Q: The target is a Velvet domain-containing protein from Trichoderma, possibly a single domain of it: MAVTQLMYHPTVQARVGQVLAPAITVGHPNMDPTAFYYFATPVLLSATGTVVEGLLQGNRAVTGMPINGGAAIQYTLTDLVILAPGTYYIRLDLYGMSTEGANLVAQTNPALVTVSN

The starting design is a 93-residue minibinder: SAEEIKFEYFKNFVKNNPQAKKFFGKEGVDVNDPDVGDQVIDTVLKKFGKDQDAGKIKKLLKELDKADEDDDEEILMIVMTIAALIVPILRNN

Backbone model:
Amino acid sequence: MAVTQLMYHPTVQARVGQVLAPAITVGHPNMDPTAFYYFATPVLLSATGTVVEGLLQGNRAVTGMPINGGAAIQYTLTDLVILAPGTYYIRLDLYGMSTEGANLVAQTNPALVTVSN
Amino acid sequence: SAEEIKFEYFKNFVKNNPQAKKFFGKEGVDVNDPDVGDQVIDTVLKKFGKDQDAGKIKKLLKELDKADEDDDEEILMIVMTIAALIVPILRNN
């Protein structure tokens, strides 16, 4: 499994219940010509890298947009909310969808997210 | 047919997605059962019926029931969209 990232990942901040800002934007080269489309699912991680369950809301299956004439795929996540204060990371798991199912093609480097009351 | 597409897709989904293989294997879903697609969806709705996306899956199932049996592209797209919603449900629960 390869980690691929094309886009800048600024530090993300919010208050509890507020939409994360700035929007998370990630891109990668088009890696699988057999995929009908790609989607990204965000994974909330604790400060120590452990998956945090139950606190992330919003669109959790974001369809990738072809850019640069199809040479790359870009994802923009604009409606994510975290329900508890803390320091977190968000990793995107990137899937290619084909007749073979949902195949994980990449995971991004986690982005730091700070959530305050 | 809708039943053939649903069977073949969810068989591959469970076989080829490690998180799905682990979860549905634990739940006793048999990838060789012709009803694997229904078993996957019913298990998700039963165990995670309060998840924010459970309603979206139910809506997509209604769309699947109304889809033209001869429109394989429409059927496959609905089935894949259901699978794409299942991925984060399994991750966040």
């Amino acid at each position: 499994m390869a980690v691929t990232q094309l886009m800048y990942h600024p530090t993300v901040q919010a208050r509890v219940g507020q939409v994360l800002a700035p929007a998370i934007t990630v891109g990668h080269p088009n890696m699988d010509p057999t995929a009908f489309y790609y989607f990204a699912t965000p994974v909330l991680l604790s400060a120590t890298g452990t998956v945090v369950e139950g606190l992330l809301q919003g669109n959790r299956a974001v369809t990738g947009m072809p850019i640069n004439g199809g040479a790359a795929i870009q994802y923009t996540l604009t409606d994510l909310v975290i329900l508890a204060p803390g320091t977190y990371y968000i990793r995107l798991d990137l899937y290619g969808m084909s007749t073979e199912g949902a195949n994980l093609v990449a995971q991004t480097n986690p982005a730091l997210v700070t959530v305050s009351n | 047919s809708a039943e053939e597409i649903k069977f073949e897709y969810f068989k591959n989904f469970v076989k080829n997605n490690p998180q799905a293989k682990k979860f549905f294997g634990k739940e006793g879903v048999d990838v060789n059962d012709p009803d694997v697609g229904d078993q996957v969806i019913d298990t998700v709705l039963k165990k995670f019926g309060k998840d924010q996306d459970a309603g979206k899956i139910k809506k997509l199932l209604k769309e699947l029931d109304k889809a033209d049996e001869d429109d394989d592209e429409e059927i496959l797209m609905i089935v894949m969209t259901i699978a794409a919603l299942i991925v984060p449900i399994l991750r966040n629960n």

What is the site like?

A: The target's strands present aromatic F36, Y37, F39 and Y95, along with T41, V43 and M97. One target loop carries R60, and another runs from S98 to G101. The binder lays helix 5 across the strands, with the start of helix 4 near R60 and helix 1 against the other loop. All structures here are predicted, and every effect on binding comes from a calculation rather than an experiment.

Q: What does N17F do, in the binder loop after helix 1?

A: The modelled interface deteriorates. Binder N17 hydrogen-bonds to the backbone of target A102, which a phenylalanine side chain cannot do. That may be the cost, though the mutant cannot be placed reliably. The starting design remains the baseline.

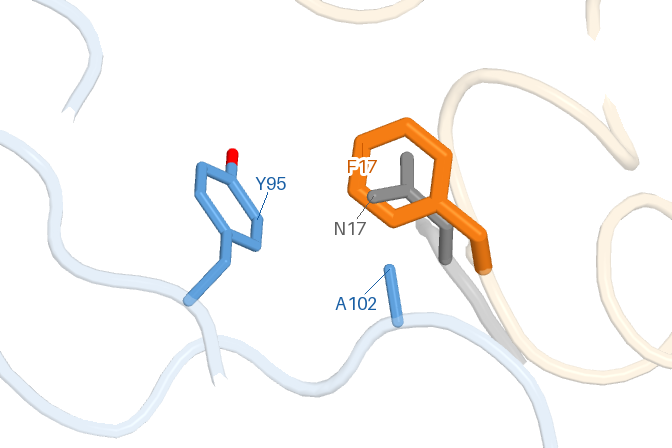
N17F near target Y95 and A102, with the old side chain gray, the new one orange and target residues blue. Throughout, dashed lines are the polar contacts of just the one model drawn; the description keeps to bonds found in a majority of the models.

Q: And R91V, in binder helix 5?

A: The modelled interface improves, and this mutant becomes the baseline. The binder's arginine makes a salt bridge with target D93 and a hydrogen bond to Y95, but sits close to the target's own R91. Valine gives up those bonds and still rests against target V43, while binder N92 gains a hydrogen bond to the backbone of target P42. Relief from charge repulsion plausibly outweighs the lost bonds.

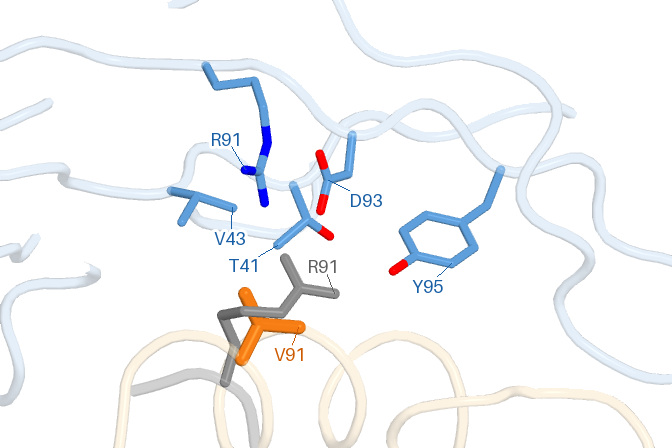
Binder R91V beside target V43, R91, D93 and Y95.

Q: What about P88T, a turn earlier?

A: It improves the modelled interface and is carried forward. Proline touches target T41, R60 and A61, and threonine keeps the first two. Elsewhere, binder Y9 gains hydrogen bonds to the backbone of target S98 and G101, and binder M77 meets target Y37. Proline interrupts a helix's backbone hydrogen bonding, so replacing it may let helix 5 settle better.

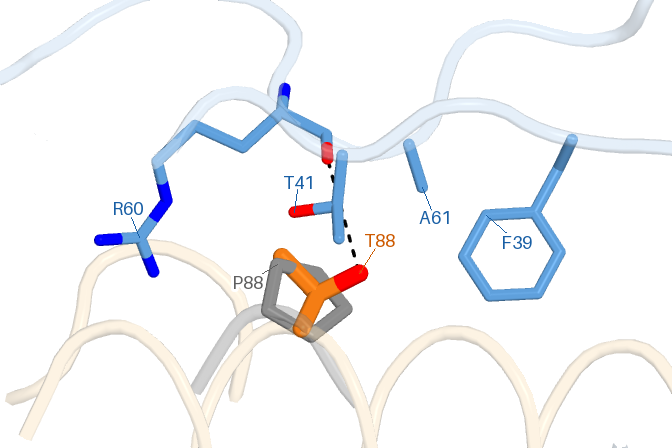
P88T with target F39, T41, R60 and A61.

Q: How does T81K+L85H fare, also in helix 5?

A: The modelled interface improves, so both mutations join the baseline. Before and after, position 81 only grazes target Y37, and position 85 only grazes A61. New hydrogen bonds link binder N16 to target E100, and the binder's M80 backbone to target Y37. The local contacts do not explain the gain, and neither mutation can be credited alone.

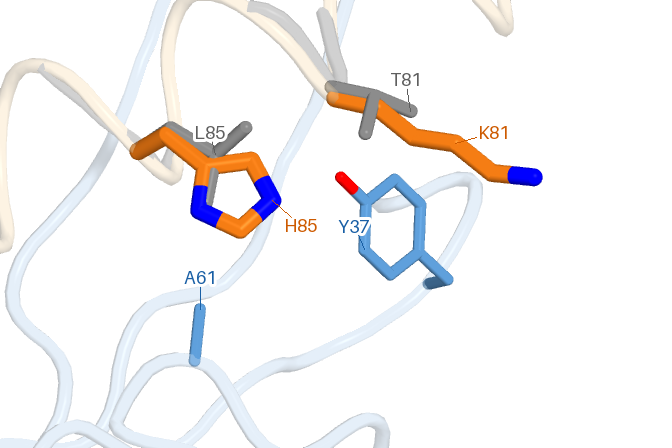
T81K+L85H near target Y37 and A61.

Q: What happens with E73F, earlier in that helix?

A: The modelled interface holds about level, and the baseline keeps E73. Glutamate has no stable partner on the target, whereas phenylalanine lies against F36. However, binder Y9 loses its bond to the target's S98 backbone, so gain and loss may cancel.

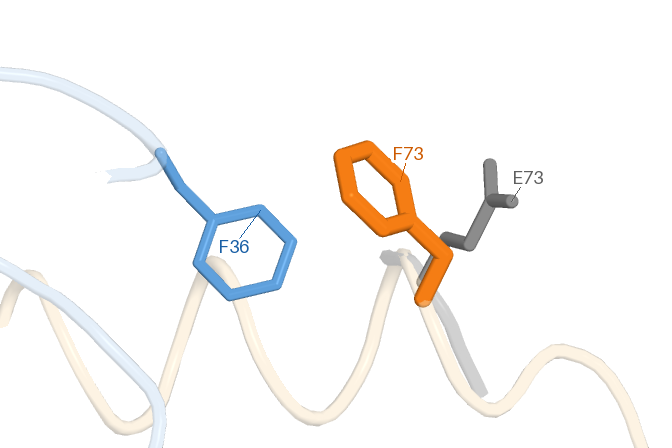
E73F beside target F36.

Q: And M80R, midway along helix 5?

A: The modelled interface deteriorates sharply. Binder M80 nestles among target F36, Y37, M97 and S98, and the mutant has no dependable placement. A flexible, nonpolar methionine suits this largely hydrophobic patch, where burying a charge is probably costly.

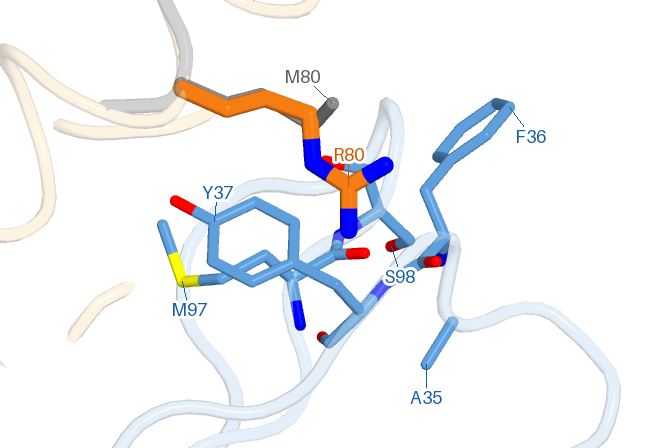
M80R laid onto the baseline pose, among target F36, Y37, M97 and S98.

Q: What does M80Q do there?

A: Again there is a large deterioration in the modelled interface, so M80 stays. Glutamine still touches target F36 and Y37 and keeps its backbone bond to Y37, but loses M97 and S98. Binder Y9 also loses its bonds to the target backbone. Together, these mutants suggest that the patch needs nonpolar character, since even a neutral polar group of similar length falls short.

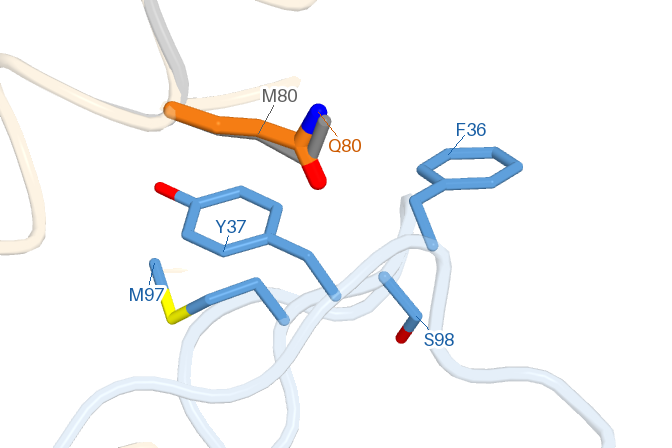
M80Q among target F36, Y37, M97 and S98.

Q: What about M77V+A84H, on either side of that position?

A: With this pair the modelled interface deteriorates severely, and no trustworthy arrangement emerges. In the baseline, binder M77 leans on target Y37 and binder A84 on F39. Histidine may be too bulky for alanine's space, or valine too short to reach Y37, but the effects cannot be separated.

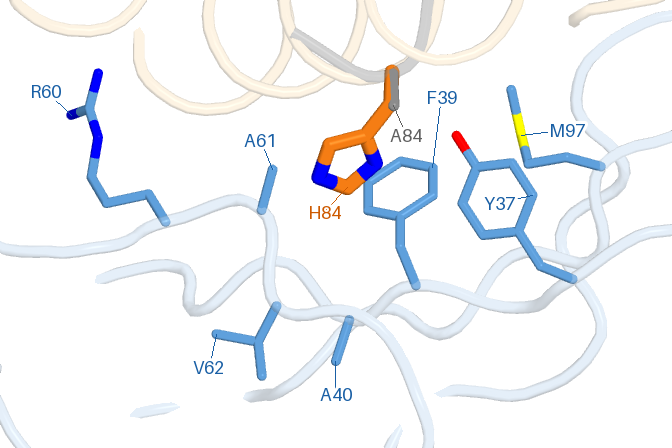
A84H laid onto the baseline pose, near target Y37, F39, R60 and A61.

Q: And D51E+V91R, in the loop before helix 4 and in helix 5?

A: The modelled interface deteriorates, and neither is kept. Binder E51 preserves aspartate's salt bridge with target R60. Arginine at binder position 91 regains its bonds to target D93 and Y95, but lacks valine's contact with V43 and again approaches target R91. The earlier R91V result makes arginine the likelier cause, although D51E is not tested alone.

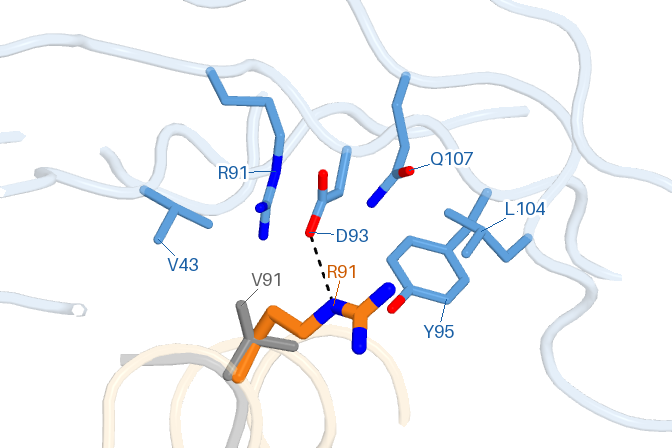
Binder V91R near target V43, R91, D93 and Y95.

Q: How does T88I turn out?

A: A steep deterioration of the modelled interface follows. In the current baseline, binder T88 sits against target T41 and R60, hydrogen-bonding to T41 and the R60 backbone. Isoleucine is larger and has no hydroxyl. The mutant's position on the target is uncertain, so this result alone cannot distinguish crowding from lost bonds.

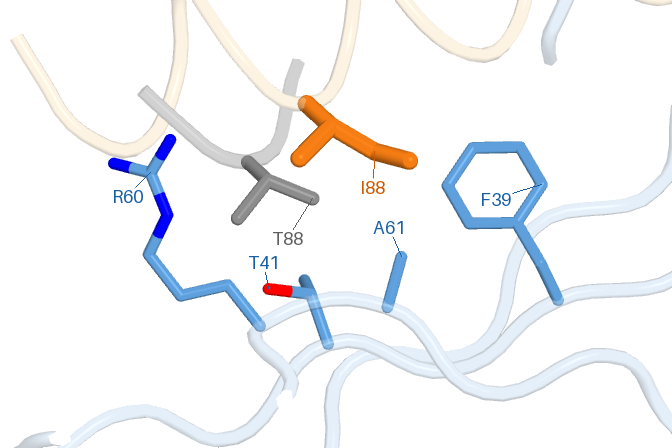
T88I with target F39, T41, R60 and A61.

Q: What does D51F do?

A: It makes the modelled interface deteriorate. Binder D51 pairs with target R60, while phenylalanine finds no lasting contact. R60 also loses its salt bridge with binder D53 and its packing with binder Q52, though it gains a hydrogen bond with binder N92. The negative charge at 51 seems to help organize the binder around this arginine.

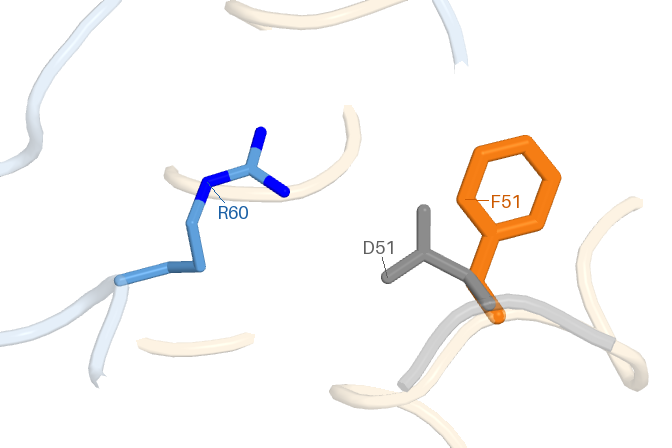
D51F beside target R60.

Q: What about F13W+Q52Y, in helices 1 and 4?

A: The modelled interface deteriorates greatly. Binder F13 touches target G101 and A102, but tryptophan keeps only G101. Binder Q52 hydrogen-bonds to the backbone of target L56 and G58 and lies against R60, whereas tyrosine merely rests on G58. Binder H85 gains contact with target A61, but helix 1 loses several interactions with target E100 and G101. Either larger side chain could be disturbing the fit.

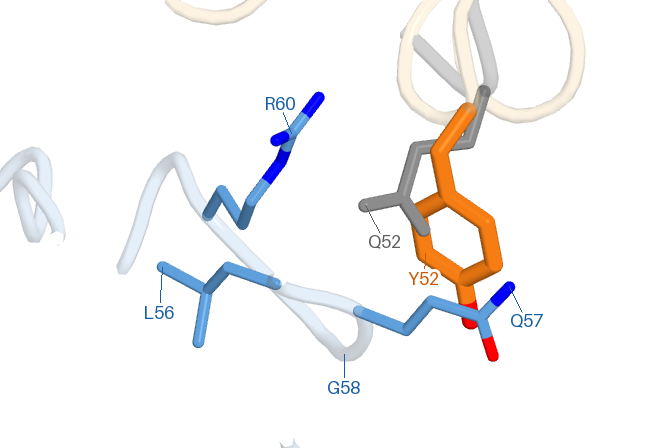
Q52Y near target L56, Q57, G58 and R60.

Q: And D53E, in binder helix 4?

A: The modelled interface is essentially unchanged, and D53 stays. Glutamate keeps the salt bridge with target R60 and adds packing against it. Meanwhile, binder T88 loses its bond to the R60 backbone, binder N92 its contact with R60, and binder Y9 its bond to target S98. Either acid appears to serve here.

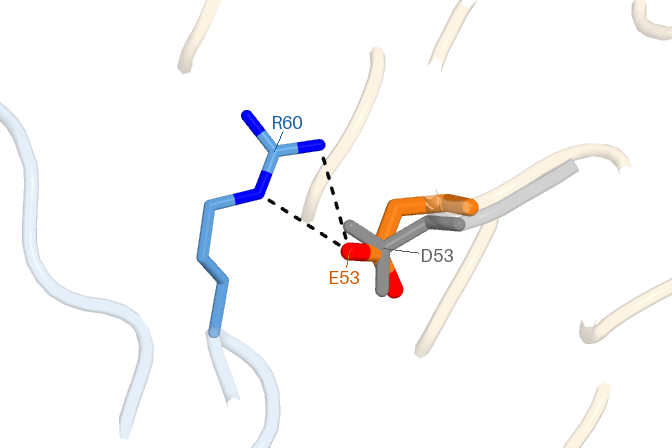
Binder D53E beside target R60.

Q: What comes of N17D+K81E?

A: The pair causes the modelled interface to deteriorate. Binder D17 only brushes target Y95 and A102, without asparagine's bond to the A102 backbone. Binder position 81 goes from grazing target Y37 to bonding with it through its own backbone. Losing asparagine's hydrogen-bond donor would fit the N17F result, but K81E may contribute too.

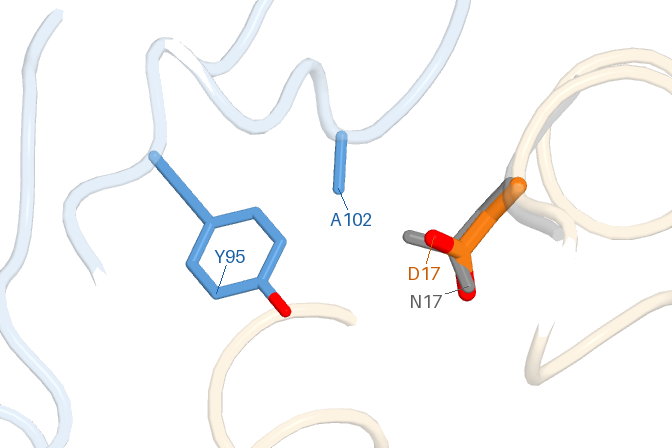
N17D near target Y95 and A102.

Q: How about Y9G, in helix 1?

A: The modelled interface deteriorates heavily. Binder Y9 lies against target T99 and G101 and bonds to the backbone of S98 and G101, while glycine holds no contact. Although binder H85 gains target A61, binder N16, M80 and V91 each lose an interaction. Removing the ring probably loosens the hold on this target loop, and glycine may also destabilize the helix.

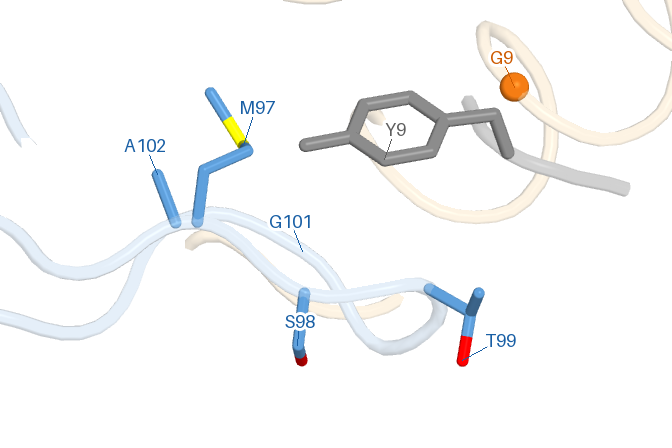
Y9G with target S98, T99, G101 and A102.

Q: What does T88V do?

A: It leaves the modelled interface about where it is, so the baseline keeps T88. Valine touches target R60 and A61 without threonine's hydrogen bonds, and binder N92 loses contact with R60. Those bonds therefore look dispensable. Valine is close to threonine in size, which points to bulk as the trouble with isoleucine.

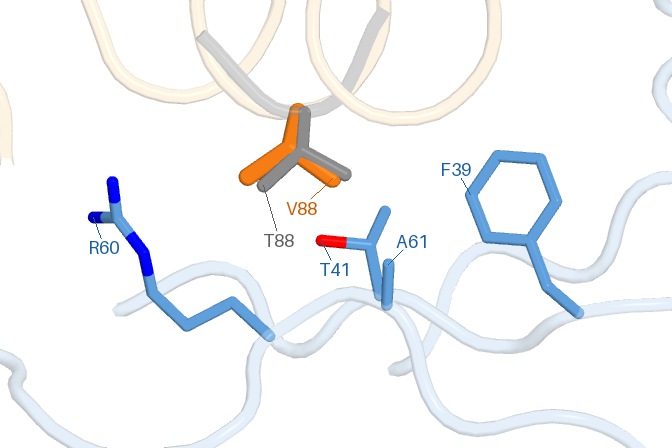
T88V with target F39, T41, R60 and A61.

Q: And N16E, in helix 1?

A: The modelled interface deteriorates by a wide margin. Binder N16 hydrogen-bonds to both the backbone and side chain of target E100, while glutamate hardly reaches it. The likely reason is that a hydrogen-bond donor gives way to a negative charge facing another one.

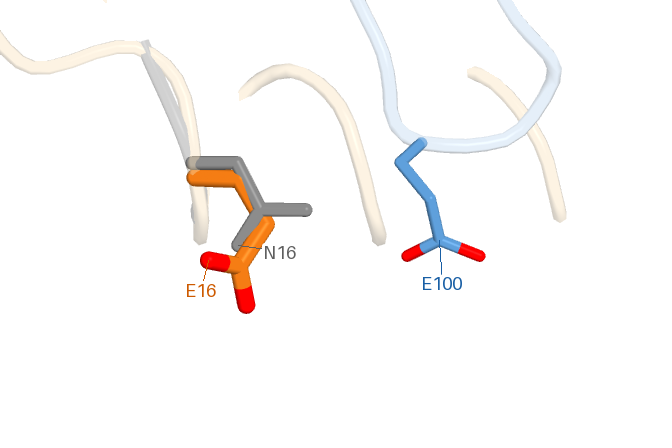
N16E beside target E100.

Q: Which design comes out best overall?

A: The baseline carrying T81K+L85H+P88T+V91 in place of the starting residues, that is, T81K+L85H+P88T+R91V. Its modelled interface is greatly improved over the start and is predicted with confidence. Its sequence is: SAEEIKFEYFKNFVKNNPQAKKFFGKEGVDVNDPDVGDQVIDTVLKKFGKDQDAGKIKKLLKELDKADEDDDEEILMIVMKIAAHIVTILVNN

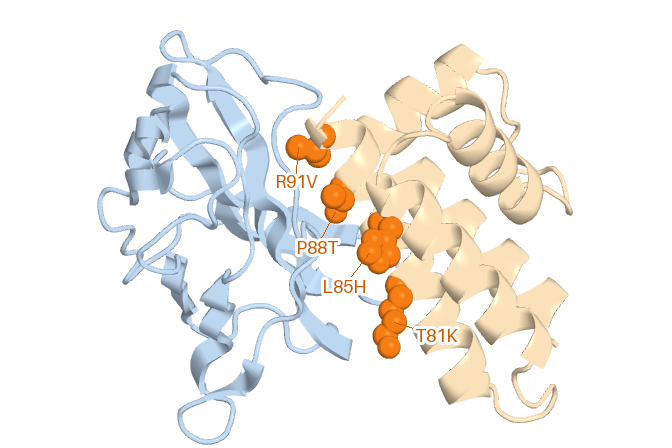
The whole final complex, with the target pale blue, the binder pale orange and side chains that differ from the start as orange spheres.

Q: So what does this target want from a binder?

A: The predictions favor a mostly nonpolar helix 5 face against the target's strands. Binder M80 belongs among target F36, Y37 and M97, flanked in the best design by L76 and M77, with binder A84 and V87 over target F39. Position 88 suits a compact threonine or valine, and position 91 a valine against target V43.

At the target's S98 to A102 stretch, they favor the binder's aromatic Y9 and the amides N16 and N17, with F13 alongside. Around target R60, they favor acids at binder positions 51 and 53, with Q52 bonding to the nearby target backbone.

They disfavor polar or charged replacements at binder position 80, proline or isoleucine at 88, glycine at 9, and phenylalanine at 17 or 51. Like charges facing target R91 or E100 also fare poorly. Larger side chains at 13, 52 and 84 are suspect, though that evidence comes only from paired mutations.